Binder design against bacterial 3-hydroxybutyrate dehydrogenase

Target: MIRTHKIAISRKLTDLGAASVHYFDAEMRDGDAIRKMIATAENTMGPMDVLVNNAGIQHVAPIEKFPISNWEEVISVNLTAHFHTIASVIEGMRSRGFGRIINISSVHGLVASANRSAYVSAKHGEVGLTKTVALECAIDGITVNAICPG

Starting binder: QSSVFLSEEEAAKVLALLSSSGGGDDETIEAILKFLDLARREKKNPKIMVMGSEDEKKASLIAPEIN

Here is the predicted structure of the unmutated complex.
Amino acid sequence: MIRTHKIAISRKLTDLGAASVHYFDAEMRDGDAIRKMIATAENTMGPMDVLVNNAGIQHVAPIEKFPISNWEEVISVNLTAHFHTIASVIEGMRSRGFGRIINISSVHGLVASANRSAYVSAKHGEVGLTKTVALECAIDGITVNAICPG
Amino acid sequence: QSSVFLSEEEAAKVLALLSSSGGGDDETIEAILKFLDLARREKKNPKIMVMGSEDEKKASLIAPEIN
């Protein structure tokens, strides 16, 4: 069941050896807030070596009935927010010659299903973003990868 | 053993972020954890940032310090 799997995963996270955990909040649709959140985190802990982009929301509707606000929210949360996090960390990673960026996409970053236009678009965009940033940083000791679970 | 345990509350918050809709299944979380483990082997005490969503409108960032 979901609770049993969460307990097993929590144990694996603990085994990675976290000494402390810092929490920061930002509005997902506010790029300035996201950038400020990351700046605050780096001022608190030092520059970031590893970024995992794991935000995602879904809305299901046929294309002619897809609410505009839900479309914009799915794109903003699933794609644009990750642009802001990557843009915020990349110069620091480049200057230190080390960075690892993991974007959580979906099988819908590679293929499509009906009635998921915003989600499929955002997940394809995330794979594209991964590829283009990886090319920009190819010689800088930075890797950018997408995980496409399905 | 070099591991340091998270508090129960800290572990729950990290799990909530990892369980956000785009990456919430066990296969995805396992893949993230494997990648974090590989990064630990490449750099001593890496500063790790996990961005997720606890609800539709808020980004939350978890930044564990690993010794």
């Amino acid at each position: 069941m979901i609770r049993t799997h969460k307990i097993a995963i929590s144990r694996k996270l603990t085994d990675l050896g976290a000494a402390s955990v810092h929490y920061f909040d930002a509005e997902m649709r506010d790029g300035d807030a996201i950038r400020k959140m990351i700046a605050t985190a780096e001022n608190t802990m030092g520059p970031m070596d590893v970024l995992v982009n794991n935000a995602g929301i879904q809305h299901v509707a046929p294309i002619e009935k897809f609410p505009i606000s839900n479309w914009e929210e799915v794109i903003s949360v699933n794609l644009t927010a990750h642009f802001h996090t990557i843009a915020s960390v990349i110069e620091g990673m480049r200057s230190r010659g080390f960075g690892r960026i993991i974007n959580i996409s979906s099988v819908h970053g590679l293929v499509a299903s009906a009635n998921r236009s915003a989600y499929v678009s955002a997940k394809h965009g995330e794979v594209g973003l991964t590829k283009t940033v990886a090319l920009e940083c190819a010689i800088d000791g930075i890797t950018v990868n997408a995980i496409c679970p399905g | 053993q070099s591991s340091v345990f998270l508090s129960e509350e800290e572990a729950a918050k990290v799990l909530a972020l990892l369980s956000s809709s785009g990456g919430g299944d066990d296969e995805t979380i396992e893949a993230i954890l494997k990648f974090l483990d590989l990064a630990r082997r490449e750099k001593k005490n890496p500063k790790i940032m996990v961005m997720g969503s606890e609800d539709e409108k808020k980004a939350s960032l978890i930044a564990p310090e690993i010794n």

All structures and binding outcomes here are computed predictions, and none has been measured.

1. Q: Does M49A, in the binder's first strand, raise predicted binding? A: It does. Alanine gives up packing on target I38 and L51 but keeps target M48 and the backbone hydrogen bonds to target V50 and V52. Binder M51 gains a backbone bond to target A55, so a smaller side chain may let the strands pair more closely. This variant becomes the working design.

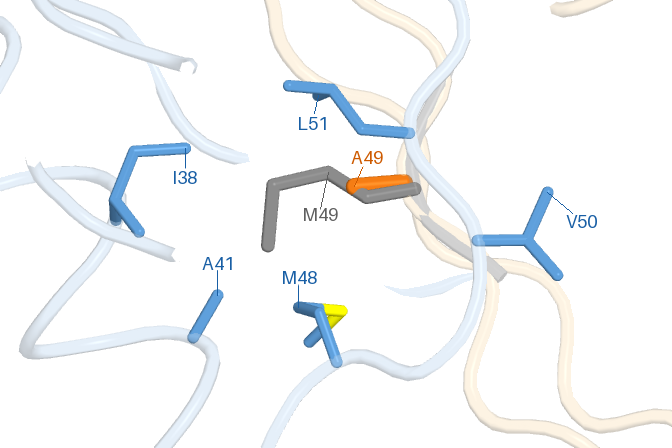
M49A beside target I38, M48 and L51, with the old side chain gray, the new one orange and target residues blue. Each close-up shows one of several predicted models, with close polar atoms joined by dashes; the text counts only contacts that most of the models share.

2. Q: Does P46I, in the loop before that strand, favour binding or disfavour it? A: It strongly disfavours it in the model. Proline packs on target D49, while the variant has no reliable placement. The rigid ring may set up the entry into the strand, so it stays.

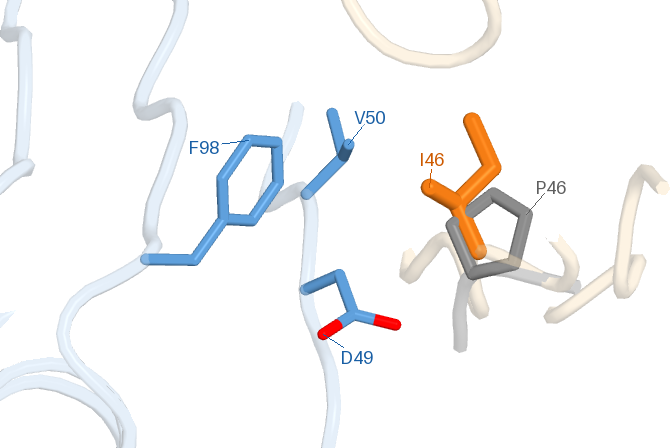
P46I with target D49, V50 and F98.

3. Q: With M51L in the first strand, would the complex be more or less stable? A: Less stable, as predicted. Methionine packs on target M28, M37 and T85; with leucine, the binding arrangement is uncertain. A flexible, unbranched chain may fit this space better, and M51 is kept.

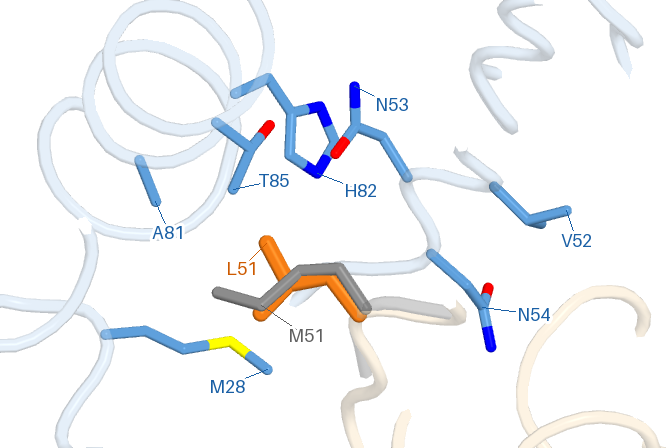
M51L near target M28, N54 and T85.

4. Q: Do K47R and E65D, in the first and second strands respectively, raise predicted binding? A: They don't; they lower it. Arginine keeps lysine's contacts and adds a hydrogen bond to the backbone of target M45. The shorter aspartate loses hydrogen bonds to target S20 and H22 and backbone pairing with target A19. Those losses may outweigh the gain, though the effects aren't separated. Neither replacement is kept.

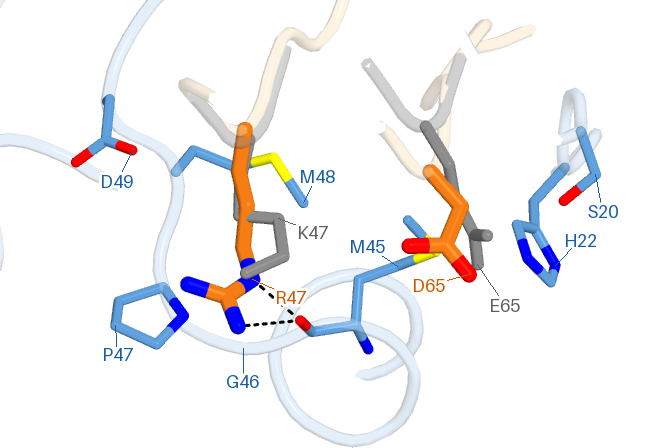
K47R and E65D with target S20, H22, M45 and D49.

5. Q: Do the loop replacement G23N and E65D together favour binding? A: They are predicted to disfavour it. Glycine has no lasting contact, and asparagine only grazes target S105, Y119 and K123. Aspartate retains backbone pairing here but again loses the side-chain bonds to target S20 and H22. Glutamate's reach may matter, although E65D is never tested alone. Both are dropped.

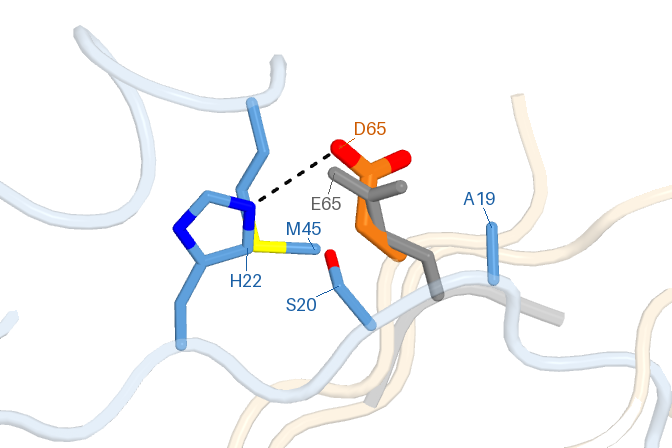
E65D with target A19, S20 and H22.

6. Q: With L61M in the second strand, would the complex be more or less stable? A: Less stable, by prediction. Both residues pack on target F24 and M37, but methionine trades target I38 for A41. Leucine's branched shape seems to suit this hydrophobic patch better, and it stays.

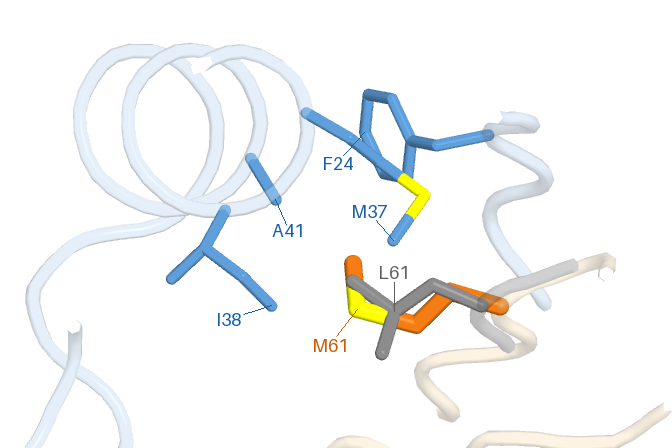
L61M among target F24, M37, I38 and A41.

7. Q: Does A63W, further along that strand, raise predicted binding? A: No, it lowers it. Alanine pairs with the backbone of target H22 and packs on target M45, whereas tryptophan holds no persistent contact. Its ring is probably too large for the site, and it is discarded.

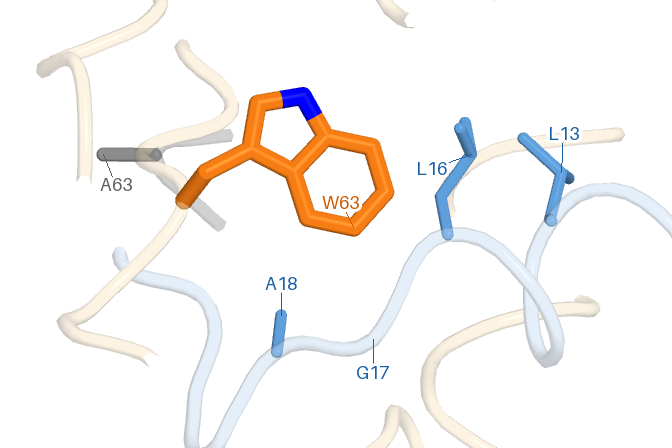
A63W near target L13, L16 and A18, with the old binder laid onto the new pose.

8. Q: Do L33W, in the second helix, and L61F favour binding or disfavour it? A: They sharply disfavour it in the model. Binder L33 packs on target I9 and K12, and L61 on target F24, M37 and I38. The variant cannot be placed confidently. Either aromatic ring could crowd its site, and both leucines remain.

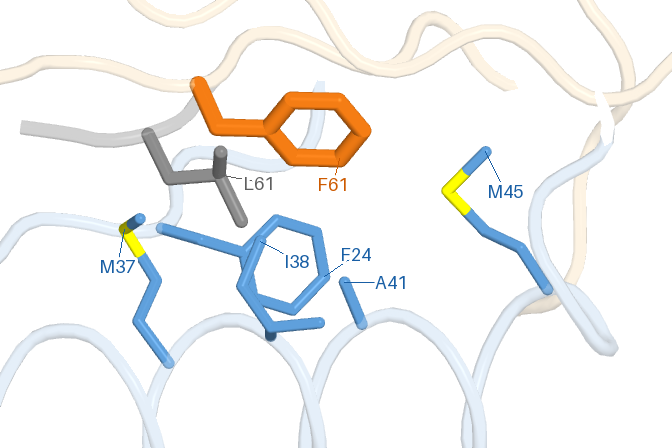
L61F with target F24, M37 and I38.

9. Q: With G52P in the first strand, would the complex be more or less stable? A: Much less stable, as computed. Glycine only brushes target M28, N54 and A55, and proline leaves no dependable binding arrangement. Proline restricts the backbone and lacks an amide hydrogen, which may disrupt pairing at neighbouring binder M51. Glycine stays.

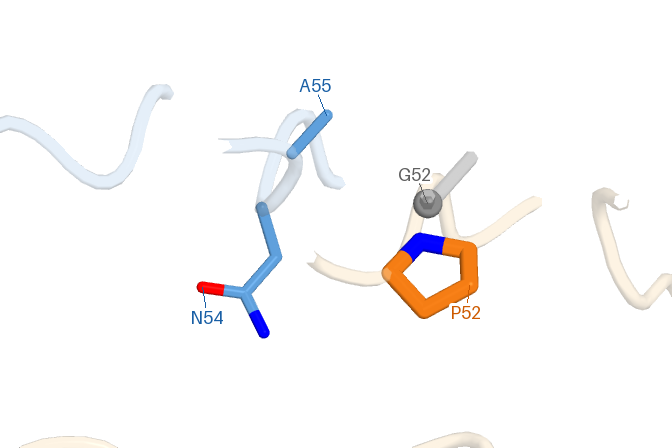
G52P beside target N54 and A55.

10. Q: Do E10V, in the first helix, and E56R, in the loop between the strands, raise predicted binding? A: No, it falls. Position 10 goes from grazing target S20 and V21 to packing on target L16, while arginine packs on target I57 as glutamate does. Binder K13 and V14 lose target Y23 and V21, suggesting a less well seated helix. The pair is dropped.

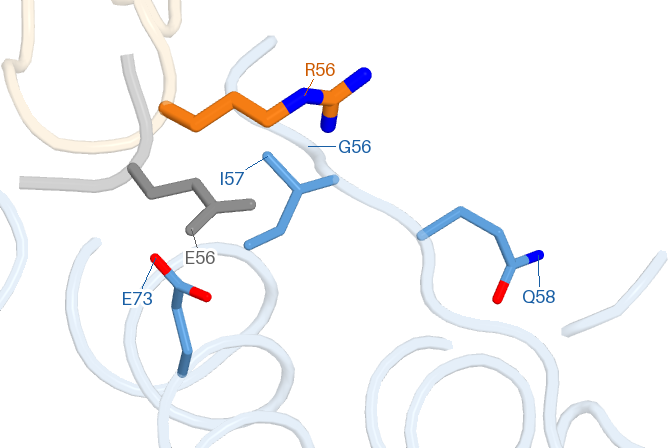
E56R near target I57 and E73.

11. Q: Do E56S and P64I, the latter in the second strand, favour binding? A: They favour it, the model predicts. Position 56 shifts from target I57 to E73, where an uncharged serine avoids possible repulsion. Proline makes only glancing contacts, but isoleucine packs on target A18 and V21 and generally suits strands better. Either replacement could be responsible, and both enter the working design.

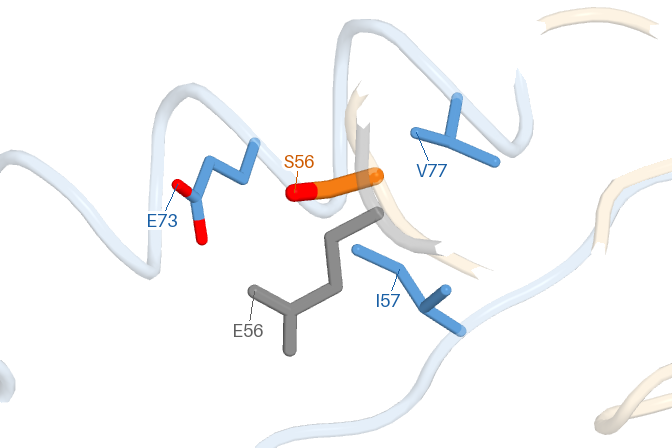
E56S with target I57, E73 and V77.

12. Q: With A12S in the first helix and A63E, would the complex be more or less stable? A: About equally stable, by prediction. Serine adds a hydrogen bond to target K6 where alanine has no lasting contact. Glutamate keeps target H22 and M45 and adds packing on target A41. Lost packing at binder F5, L6 and L33 may offset these gains. Neither is adopted.

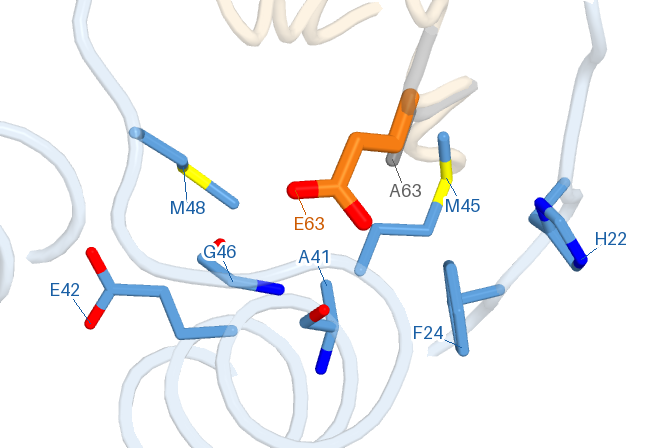
A63E with target H22, A41 and M45.

13. Q: Do the loop replacements F5L and S56L raise predicted binding? A: They don't; they lower it greatly. Binder F5 packs on target T14 and S56 on target E73, but the variant's placement is unreliable. Leucine may be a poor neighbour for that acidic residue, though the contacts cannot assign blame. Both are dropped.

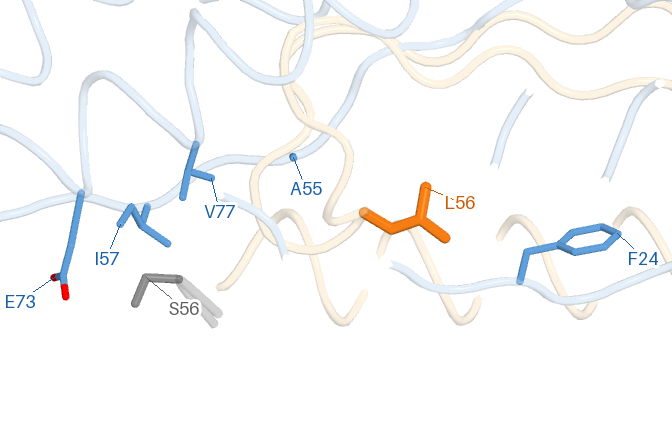
S56L near target I57 and E73, with the variant laid onto the earlier design's pose.

14. Q: Does F35V, in the second helix, favour binding or disfavour it? A: Neither, it seems from the prediction. Valine keeps packing on target I102 but no longer reaches target I147. A smaller hydrophobic group appears sufficient, but with no clear gain F35 stays.

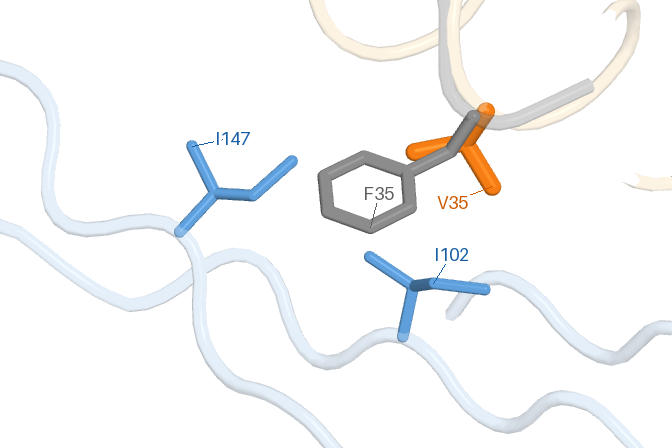
F35V with target I102 and I147.

15. Q: With L15H in the first helix, would the complex be more or less stable? A: Far less stable in the model. Leucine packs on target K6 and I9. With histidine the binder shifts, and this residue instead touches target P149 and hydrogen-bonds to the backbone of target G150. Binder F5 and L6 lose packing too. Leucine probably helps anchor the helix, and is retained.

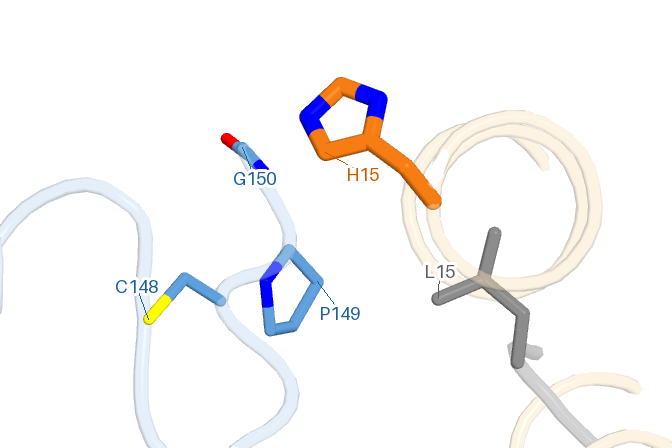
L15H near target P149 and G150, with the old binder laid onto the new pose.

16. Q: Do I32V, in the second helix, and S60D, in the second strand, raise predicted binding? A: They don't; it is roughly flat. Valine keeps target V52 but loses I104. Serine hardly contacts target D25, and aspartate brings a like charge close to it. A new hydrogen bond from binder S56 to target E73 may compensate. Neither replacement is carried forward.

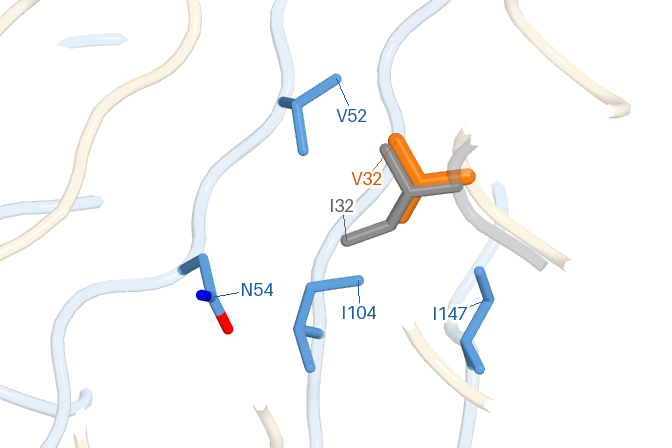
I32V with target V52 and I104.

17. Q: Does A63V favour binding or disfavour it? A: It is predicted to favour it. Valine keeps alanine's backbone pairing with target H22 and packing on target M45, and also reaches target F24 and M48. A compact, branched hydrophobic group seems to fill a space too tight for tryptophan and less suited to glutamate. V63 joins the working design.

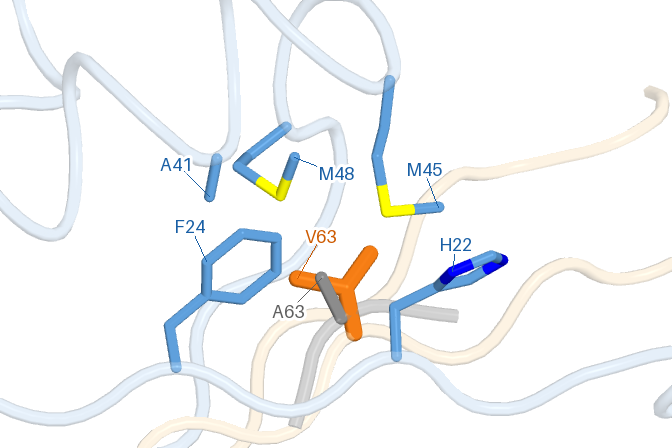
A63V among target F24, M45 and M48.

18. Q: With T28A in the second helix and K47R, would the complex be more or less stable? A: Much less stable, as computed. Alanine packs on target P149 as threonine does, while arginine trades packing on target M48 for M45 and G46. Binder L17 and S20 lose hydrogen bonds to target N54. The modest local changes don't explain so large a drop, and both replacements are discarded.

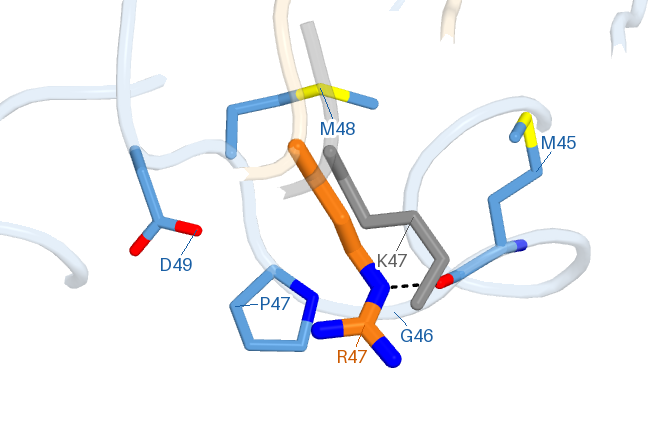
K47R with target M45, G46 and M48.

The best design carries M49A, E56S, A63V and P64I, and is predicted to bind far better than the start.

Final binder: QSSVFLSEEEAAKVLALLSSSGGGDDETIEAILKFLDLARREKKNPKIAVMGSEDSKKASLIVIEIN

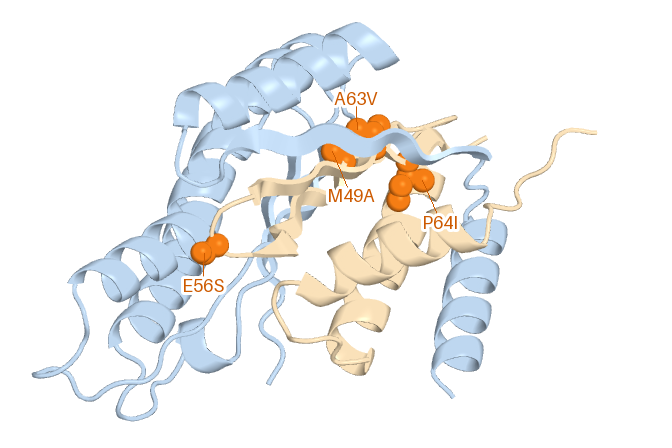
The whole final complex, with the target pale blue, the binder pale orange and side chains that differ from the start as orange spheres.

For this target, the predictions favour a binder that pairs backbones with two of its strands. Binder K47, A49 and M51 run along target D49 to A55, while binder A59, L61, V63 and E65 follow target A26 back to A19. Side-chain fit matters along both: small alanine at 49, flexible methionine at 51, leucine at 61 and valine at 63. Isoleucine at 64 and serine at 56 are favoured as a pair, and glutamate at 65 supplies the reach to target S20.

The modelled helices add hydrophobic packing, with binder L15 on target I9, and binder I32 and F35 on target V52, I104 and I102. Valine appears tolerated at 32 and 35. Binder E30, E42 and K43 form salt bridges with target K12, R100 and D49, though none is tested by replacement.

The predictions argue against isoleucine for P46, proline for G52, histidine at 15, leucine at 51, methionine at 61 and tryptophan at 63. K47R, E65D, bulky residues at 56 and aromatic rings at 33 and 61 also warrant caution, although they fare poorly only in combinations.